The target, a YCII-related domain-containing protein from Actinomycetota: MHYVLTLHYRDGEGPEMGTPEFEAEMKVWNALNDEMKAAGVIVGVGGLSPETATTLRTRGGEEIVTDGPFAETKEILFSLYVIDVEDLDAALAWARRMPATEYGSVQIHASSYGFQTA

The starting binder, a 119-residue nanobody: QVQLQESGGGLVQAGGSLRLSCAASGFTSRPLFEGWYRQAPGKEREFVAAIGYDGRTGYADSVKGRFTISRDNAKNTVYLQMNSLKPEDTAVYYCAAFGVEDIRWTIYWGQGTQVTVSS

In silico complex, binder last:
């Protein structure tokens, strides 16, 4: 079953470049990604540039385009994983190992009919 | 292939200024962070300054108020404006970028540019 993991950081949190904490976290992410790849659970992984978000809405027949996310939040989406695992418990097991849980959050959605490729 | 090319290093008298440039190419997406490190002879490499994809900046305490990092996204170039230079700022300055290759987070390094501050 496909699960979508959305990764967020709290604004102003997370390790900064040039610190030992940043380098240590990169090693954690790389080890985790290597294990997920070897386990065959990766369907896709993407990084997002949160500053580039644009929101389009129609309200009362009027198109509205705004810069930024659909809602103001202190937790900012920065990455997305699509994984193929047995169930939610398996998806949670991978998510618990993600450093983003410490300085933000990992949100998990089950995919109703999986990811399709064009 | 990712390439980082520094320029702008040289010899300058104490109290002077230099502007370093780092031209980047070969990235498939914008790096998460870009920045500068330096290494003096016989010392460990140390962090100097960084700029994130969101424009936030960070500085080592030893350079705060004297150095300014900036980025020109159109030119894929990061700058380090170094003012009020001290002999202690003498080092090889390395441009660095943090990006992704084959779902692995990777630090890319330039070749370095020498900055020498004479008293």
């Amino acid at each position: 079953m496909h699960y979508v993991l959305t990764l967020h950081y709290r604004d102003g949190e997370g390790p900064e470049m040039g610190t030992p904490e940043f380098e240590a976290e990169m090693k954690v992410w790389n080890a985790l990604n290597d294990e997920m790849k070897a386990a065959g659970v990766i369907v896709g992984v993407g990084g997002l540039s949160p500053e580039t978000a644009t929101t389009l809405r129609t309200r009362g027949g009027e198109e509205i385009v705004t810069d930024g996310p659909f809602a103001e939040t202190k937790e900012i989406l920065f990455s997305l994983y699509v994984i193929d695992v047995e169930d939610l418990d398996a998806a949670l097991a991978w998510a618990r190992r993600m450093p983003a849980t410490e300085y933000g959050s990992v949100q998990i959605h089950a995919s109703s009919y999986g990811f399709q490729t064009a | 292939q990712v390439q980082l090319q520094e320029s702008g290093g040289g010899l300058v008298q104490a109290g002077g200024s230099l502007r370093l440039s780092c031209a980047a190419s070969g990235f498939t997406s914008r790096p998460l962070f870009e920045g500068w490190y330096r290494q003096a002879p016989g010392k460990e490499r140390e962090f100097v300054a960084a700029i994130g994809y969101d424009g936030r900046t960070g500085y080592a305490d030893s350079v705060k108020g004297r150095f300014t990092i900036s980025r020109d996204n159109a030119k894929n170039t990061v700058y380090l404006q170094m003012n009020s230079l001290k002999p202690e700022d003498t080092a090889v300055y390395y441009c660095a970028a943090f990006g992704v290759e084959d779902i692995r987070w990777t630090i890319y390094w330039g070749q370095g540019t020498q900055v020498t501050v004479s008293s």

Numbering is sequential along each chain and follows no antibody scheme. All structures and binding effects here come from computation, not measurement.

The site centres on a helical stretch of the target, running from the largely nonpolar F22, M26 and W29 to the polar N30, N33, D34 and K37. The binder's CDR3 loop lies along it. A target loop carrying M17 and G18 meets the binder's CDR1, CDR2 and framework, while the target segment from I42 to E51 forms another part of the site.

## W105H

The binder with W105H, in CDR3, is a weaker predicted hit than the starting design. The tryptophan rests against target M26 and W29 and makes a backbone hydrogen bond to target N30. Histidine is smaller and more polar, so it probably covers that patch poorly, though the mutant cannot be placed reliably.

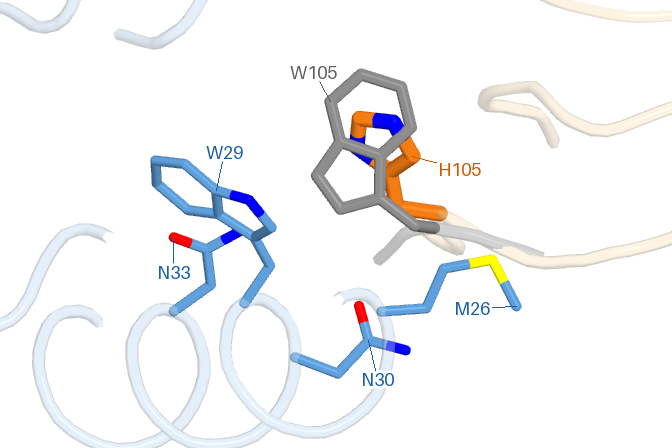
W105H is overlaid on the earlier pose, with the old side chain gray, the new one orange and target M26, W29, N30 and N33 blue. Throughout, dashed lines are the polar contacts of just the one model drawn; the text counts only contacts that most of the models share.

## Y53F

My guess from the prediction is that Y53F, in CDR2, leaves binding unchanged. Tyrosine hydrogen-bonds to target Y9 and lies against S49 and P50. Phenylalanine lacks the hydroxyl and retains only the S49 contact, suggesting that the hydrogen bond adds little. Y53 stays.

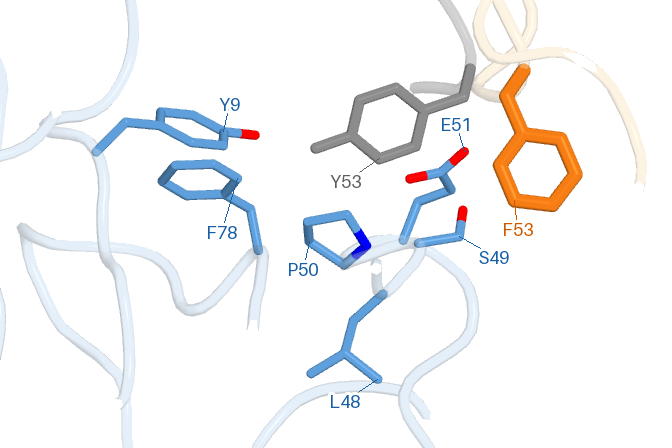
Y53F is shown with target Y9, L48, S49, P50, E51 and F78.

## I107L

If the binder takes on I107L, its engagement with the target will likely be preserved. Neither isomer makes a lasting target contact from this CDR3 position. Binder L32 picks up a contact with target F22, without evident benefit, and the replacement is set aside.

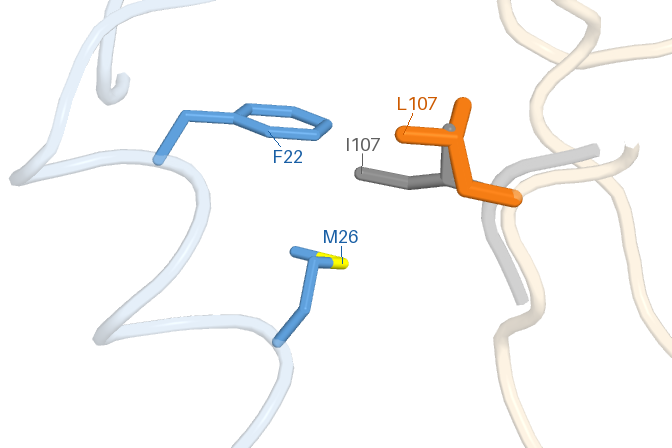
I107L is shown with target F22 and M26.

## R56I

Consider R56I, in CDR2: it is not expected to change binding. Arginine forms a salt bridge with target D11, whereas isoleucine has no steady partner. Ion pairs often gain little over contact with water, which may apply here. R56 stays.

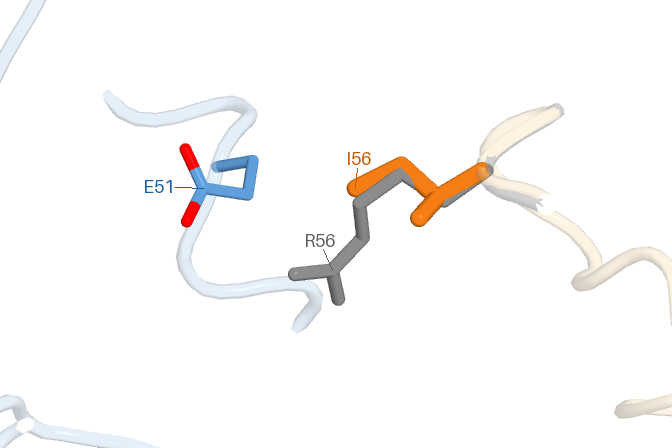
R56I is shown with target E51, the old binder overlaid on the new pose.

## W105P

With W105P in place, predicted binding falls sharply. The mutant has no dependable pose. Proline cannot reproduce the broad ring that covers target M26 and W29. It also restricts the backbone and lacks an amide hydrogen, which could disturb CDR3 and its bond to target N30.

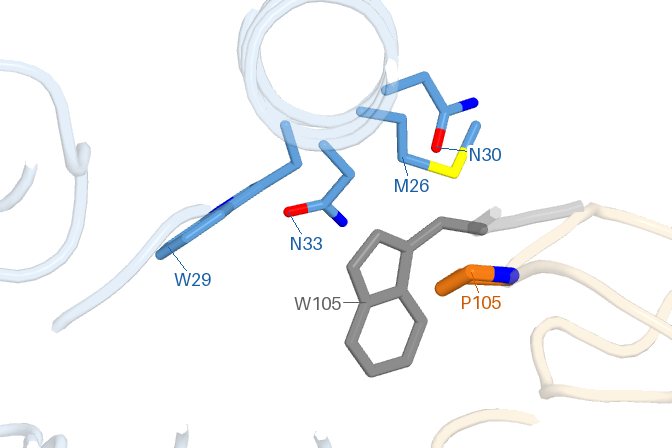
W105P is overlaid on the earlier pose beside target M26, W29, N30 and N33.

## F98W

The predicted effect of F98W on affinity is beneficial. Both rings sit against target F22 and M26 from CDR3, so the partners are the same. The larger indole plausibly covers this nonpolar face of the helix more fully. This mutant becomes the best design so far.

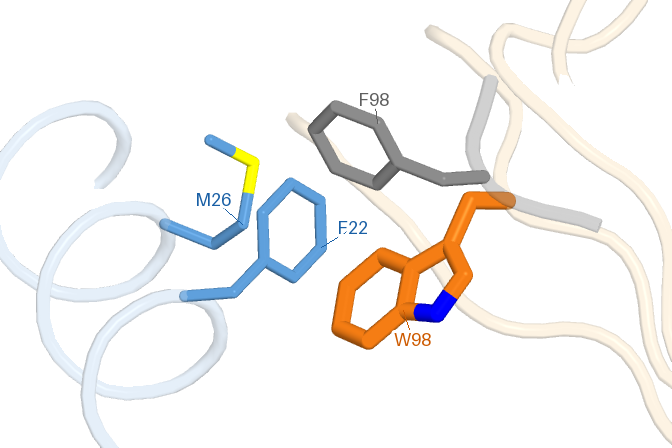
F98W is shown with target F22 and M26.

## G58N

Adding G58N, in CDR2, gives a stronger predicted hit than the best design so far. Glycine only grazes target M17, while asparagine hydrogen-bonds to its backbone. That bond may secure a loop already held by nonpolar contacts. G58N is carried forward with F98W.

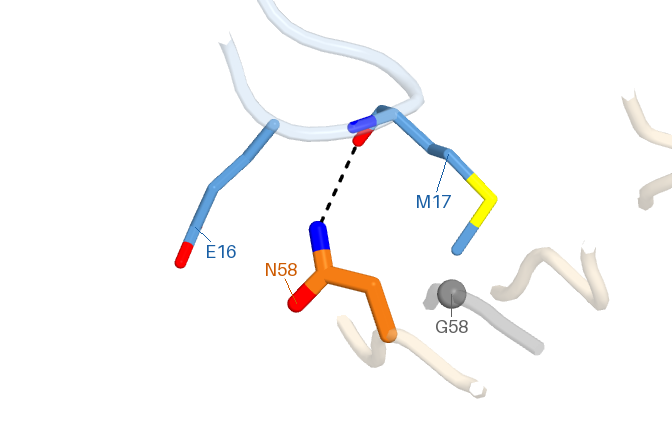
G58N is shown with target E16 and M17.

## R104S

I expect R104S, in CDR3, to weaken binding. Arginine lies along target N30 and forms a salt bridge with D34, but the short, neutral serine scarcely reaches either. Lost packing and lost charge could both contribute, and this mutant cannot separate them. R104 stays.

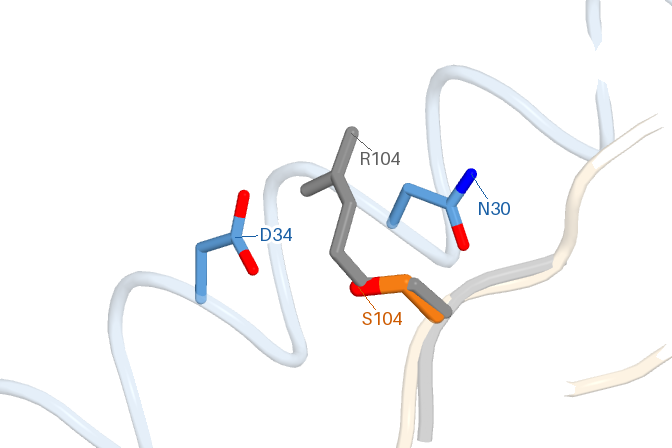
R104S is shown with target N30 and D34.

## W98N

If the binder takes on W98N, its engagement is predicted to be impaired. Asparagine still meets target F22 but gives up M26, and binder L32 also loses F22. New contacts from binder W105 to target W29 and from binder I107 to target M26 apparently do not compensate. Together with F98W, this argues for a large nonpolar surface here, and W98 stays.

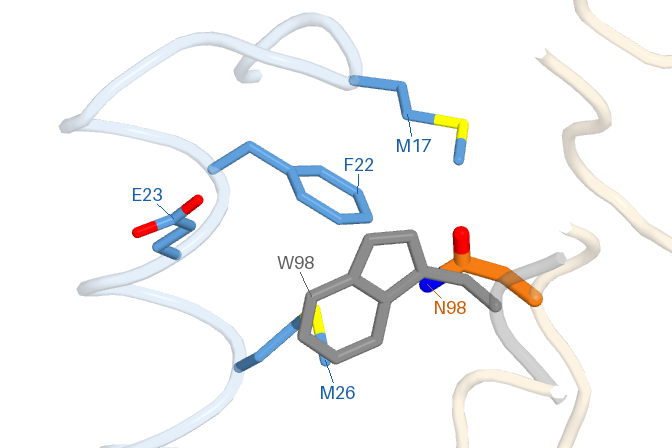
W98N is shown with target M17, F22, E23 and M26.

## G52T

Take G52T, in CDR2: modelled binding is about the same. Threonine settles against target M17, which glycine only brushes. Binder D54 and W98 gain contacts with target E51 and E23 respectively, while binder Y53 loses target S49. These shifts may offset one another, and G52 stays.

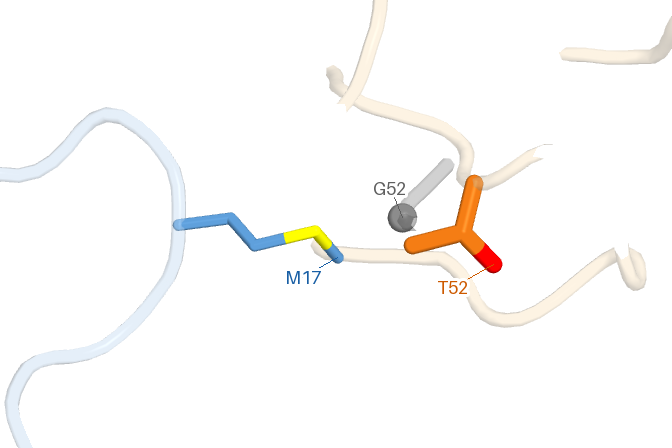
G52T is shown with target M17.

## W105S

With W105S in place, computed binding falls. Serine preserves the backbone hydrogen bond to target N30 but loses the packing against M26. Elsewhere, binder Y37 gains packing and a hydrogen bond to the backbone of target G18, binder W98 reaches target E23, and binder L32 leaves target F22. The N30 bond seems insufficient without the ring, so W105 stays.

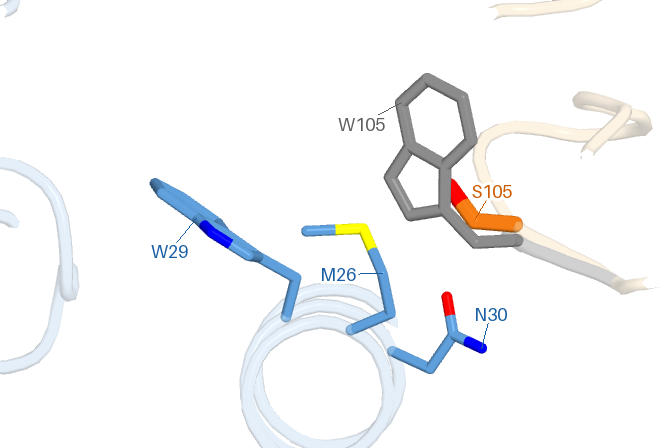
W105S is shown with target M26, W29 and N30.

## R30K

No effect on affinity is expected from R30K, in CDR1. Lysine keeps the positive charge but does not sustain arginine's salt bridge with target E51. That pairing appears dispensable, and the replacement is not adopted.

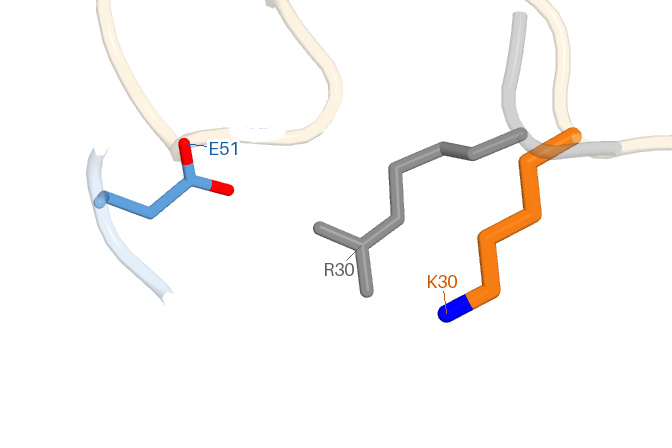
R30K is shown with target E51.

## D102G

The binder with D102G, in CDR3, is predicted to be a comparable hit to the best design so far. Aspartate's salt bridge with target K37 disappears, and glycine forms no lasting contact in its place. The bridge probably contributes little overall. D102 stays.

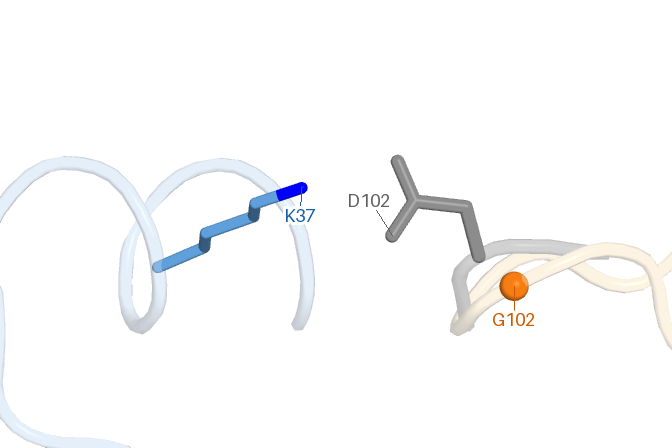
D102G is shown with target K37.

## L32W

My expectation is that L32W, in CDR1, leaves binding unchanged. Tryptophan keeps leucine's contact with target F22 and adds F78, while binder W105 gains target W29. The contacts do not explain why this extra packing brings no advantage. L32 stays.

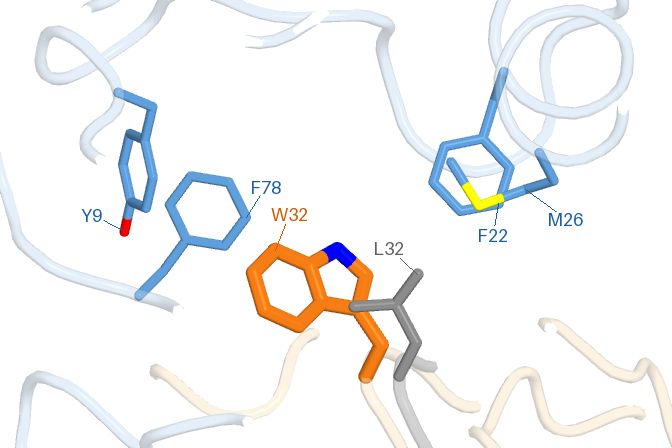
L32W is shown with target Y9, F22, M26 and F78.

## V100F

If the binder takes on V100F, in CDR3, its engagement is predicted to be enhanced. Valine has no steady partner, whereas phenylalanine reaches V45 on a target strand. Binder I103 also gains a contact with target I42. The longer side chain seems to extend the nonpolar interface, and V100F joins F98W and G58N.

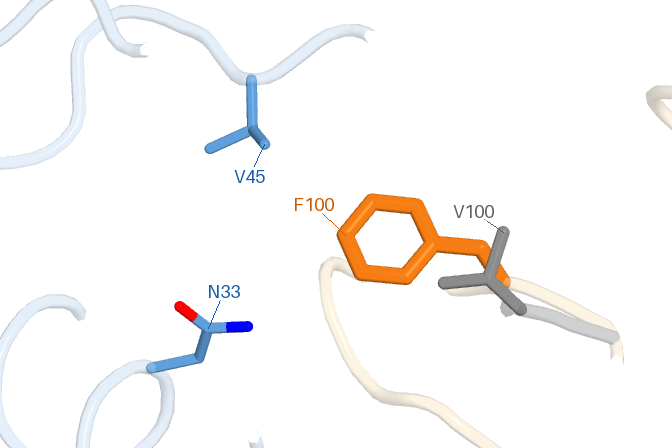
V100F is shown with target N33 and V45.

## W105G

Consider W105G: it is predicted to hurt binding severely. Tryptophan supplies packing against target M26 and a backbone bond to N30, while the glycine mutant yields no trustworthy pose. Removing the side chain may both uncover the helix and loosen CDR3. W105 stays.

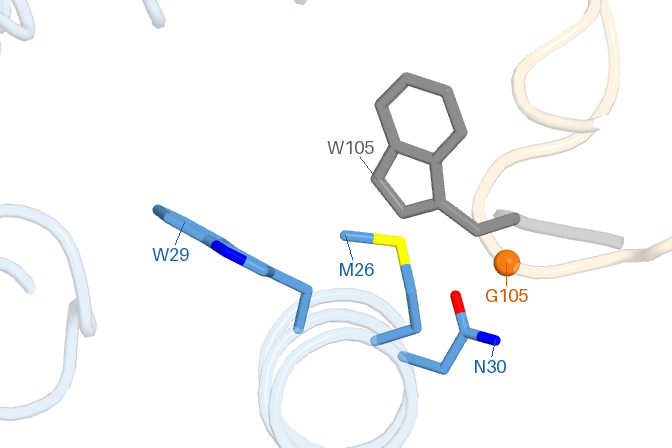
W105G is overlaid on the earlier pose beside target M26, W29 and N30.

## The design and its target

The best design overall combines G58N, F98W and V100F: QVQLQESGGGLVQAGGSLRLSCAASGFTSRPLFEGWYRQAPGKEREFVAAIGYDGRTNYADSVKGRFTISRDNAKNTVYLQMNSLKPEDTAVYYCAAWGFEDIRWTIYWGQGTQVTVSS

Its predicted binding is far better than that of the starting design, and its interface is modelled with confidence.

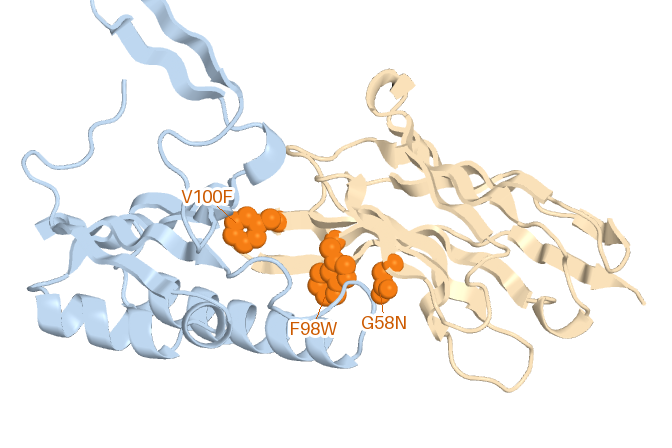
The whole complex is shown with the target pale blue, the binder pale orange and the side chains from G58N, F98W and V100F as orange spheres.

The predictions favor large aromatic side chains in CDR3: W98 against target F22 and M26, W105 against target M26, and F100 against target V45. Binder I103 packs alongside them, though it is not varied here. At binder position 104, the long, positive arginine suits target N30 and D34. Around target M17, the favored arrangement pairs nonpolar contacts from binder F33 and A50, also untested, with a hydrogen bond from N58 to the target backbone.

The salt bridges from binder R30, R56 and D102 and the hydroxyl of Y53 each appear dispensable when removed singly, and added bulk at binder positions 32 and 52 brings no predicted gain. The changes to avoid, on these predictions, are a small polar residue at 98, trimming R104 to serine, and giving up W105, above all for proline or glycine.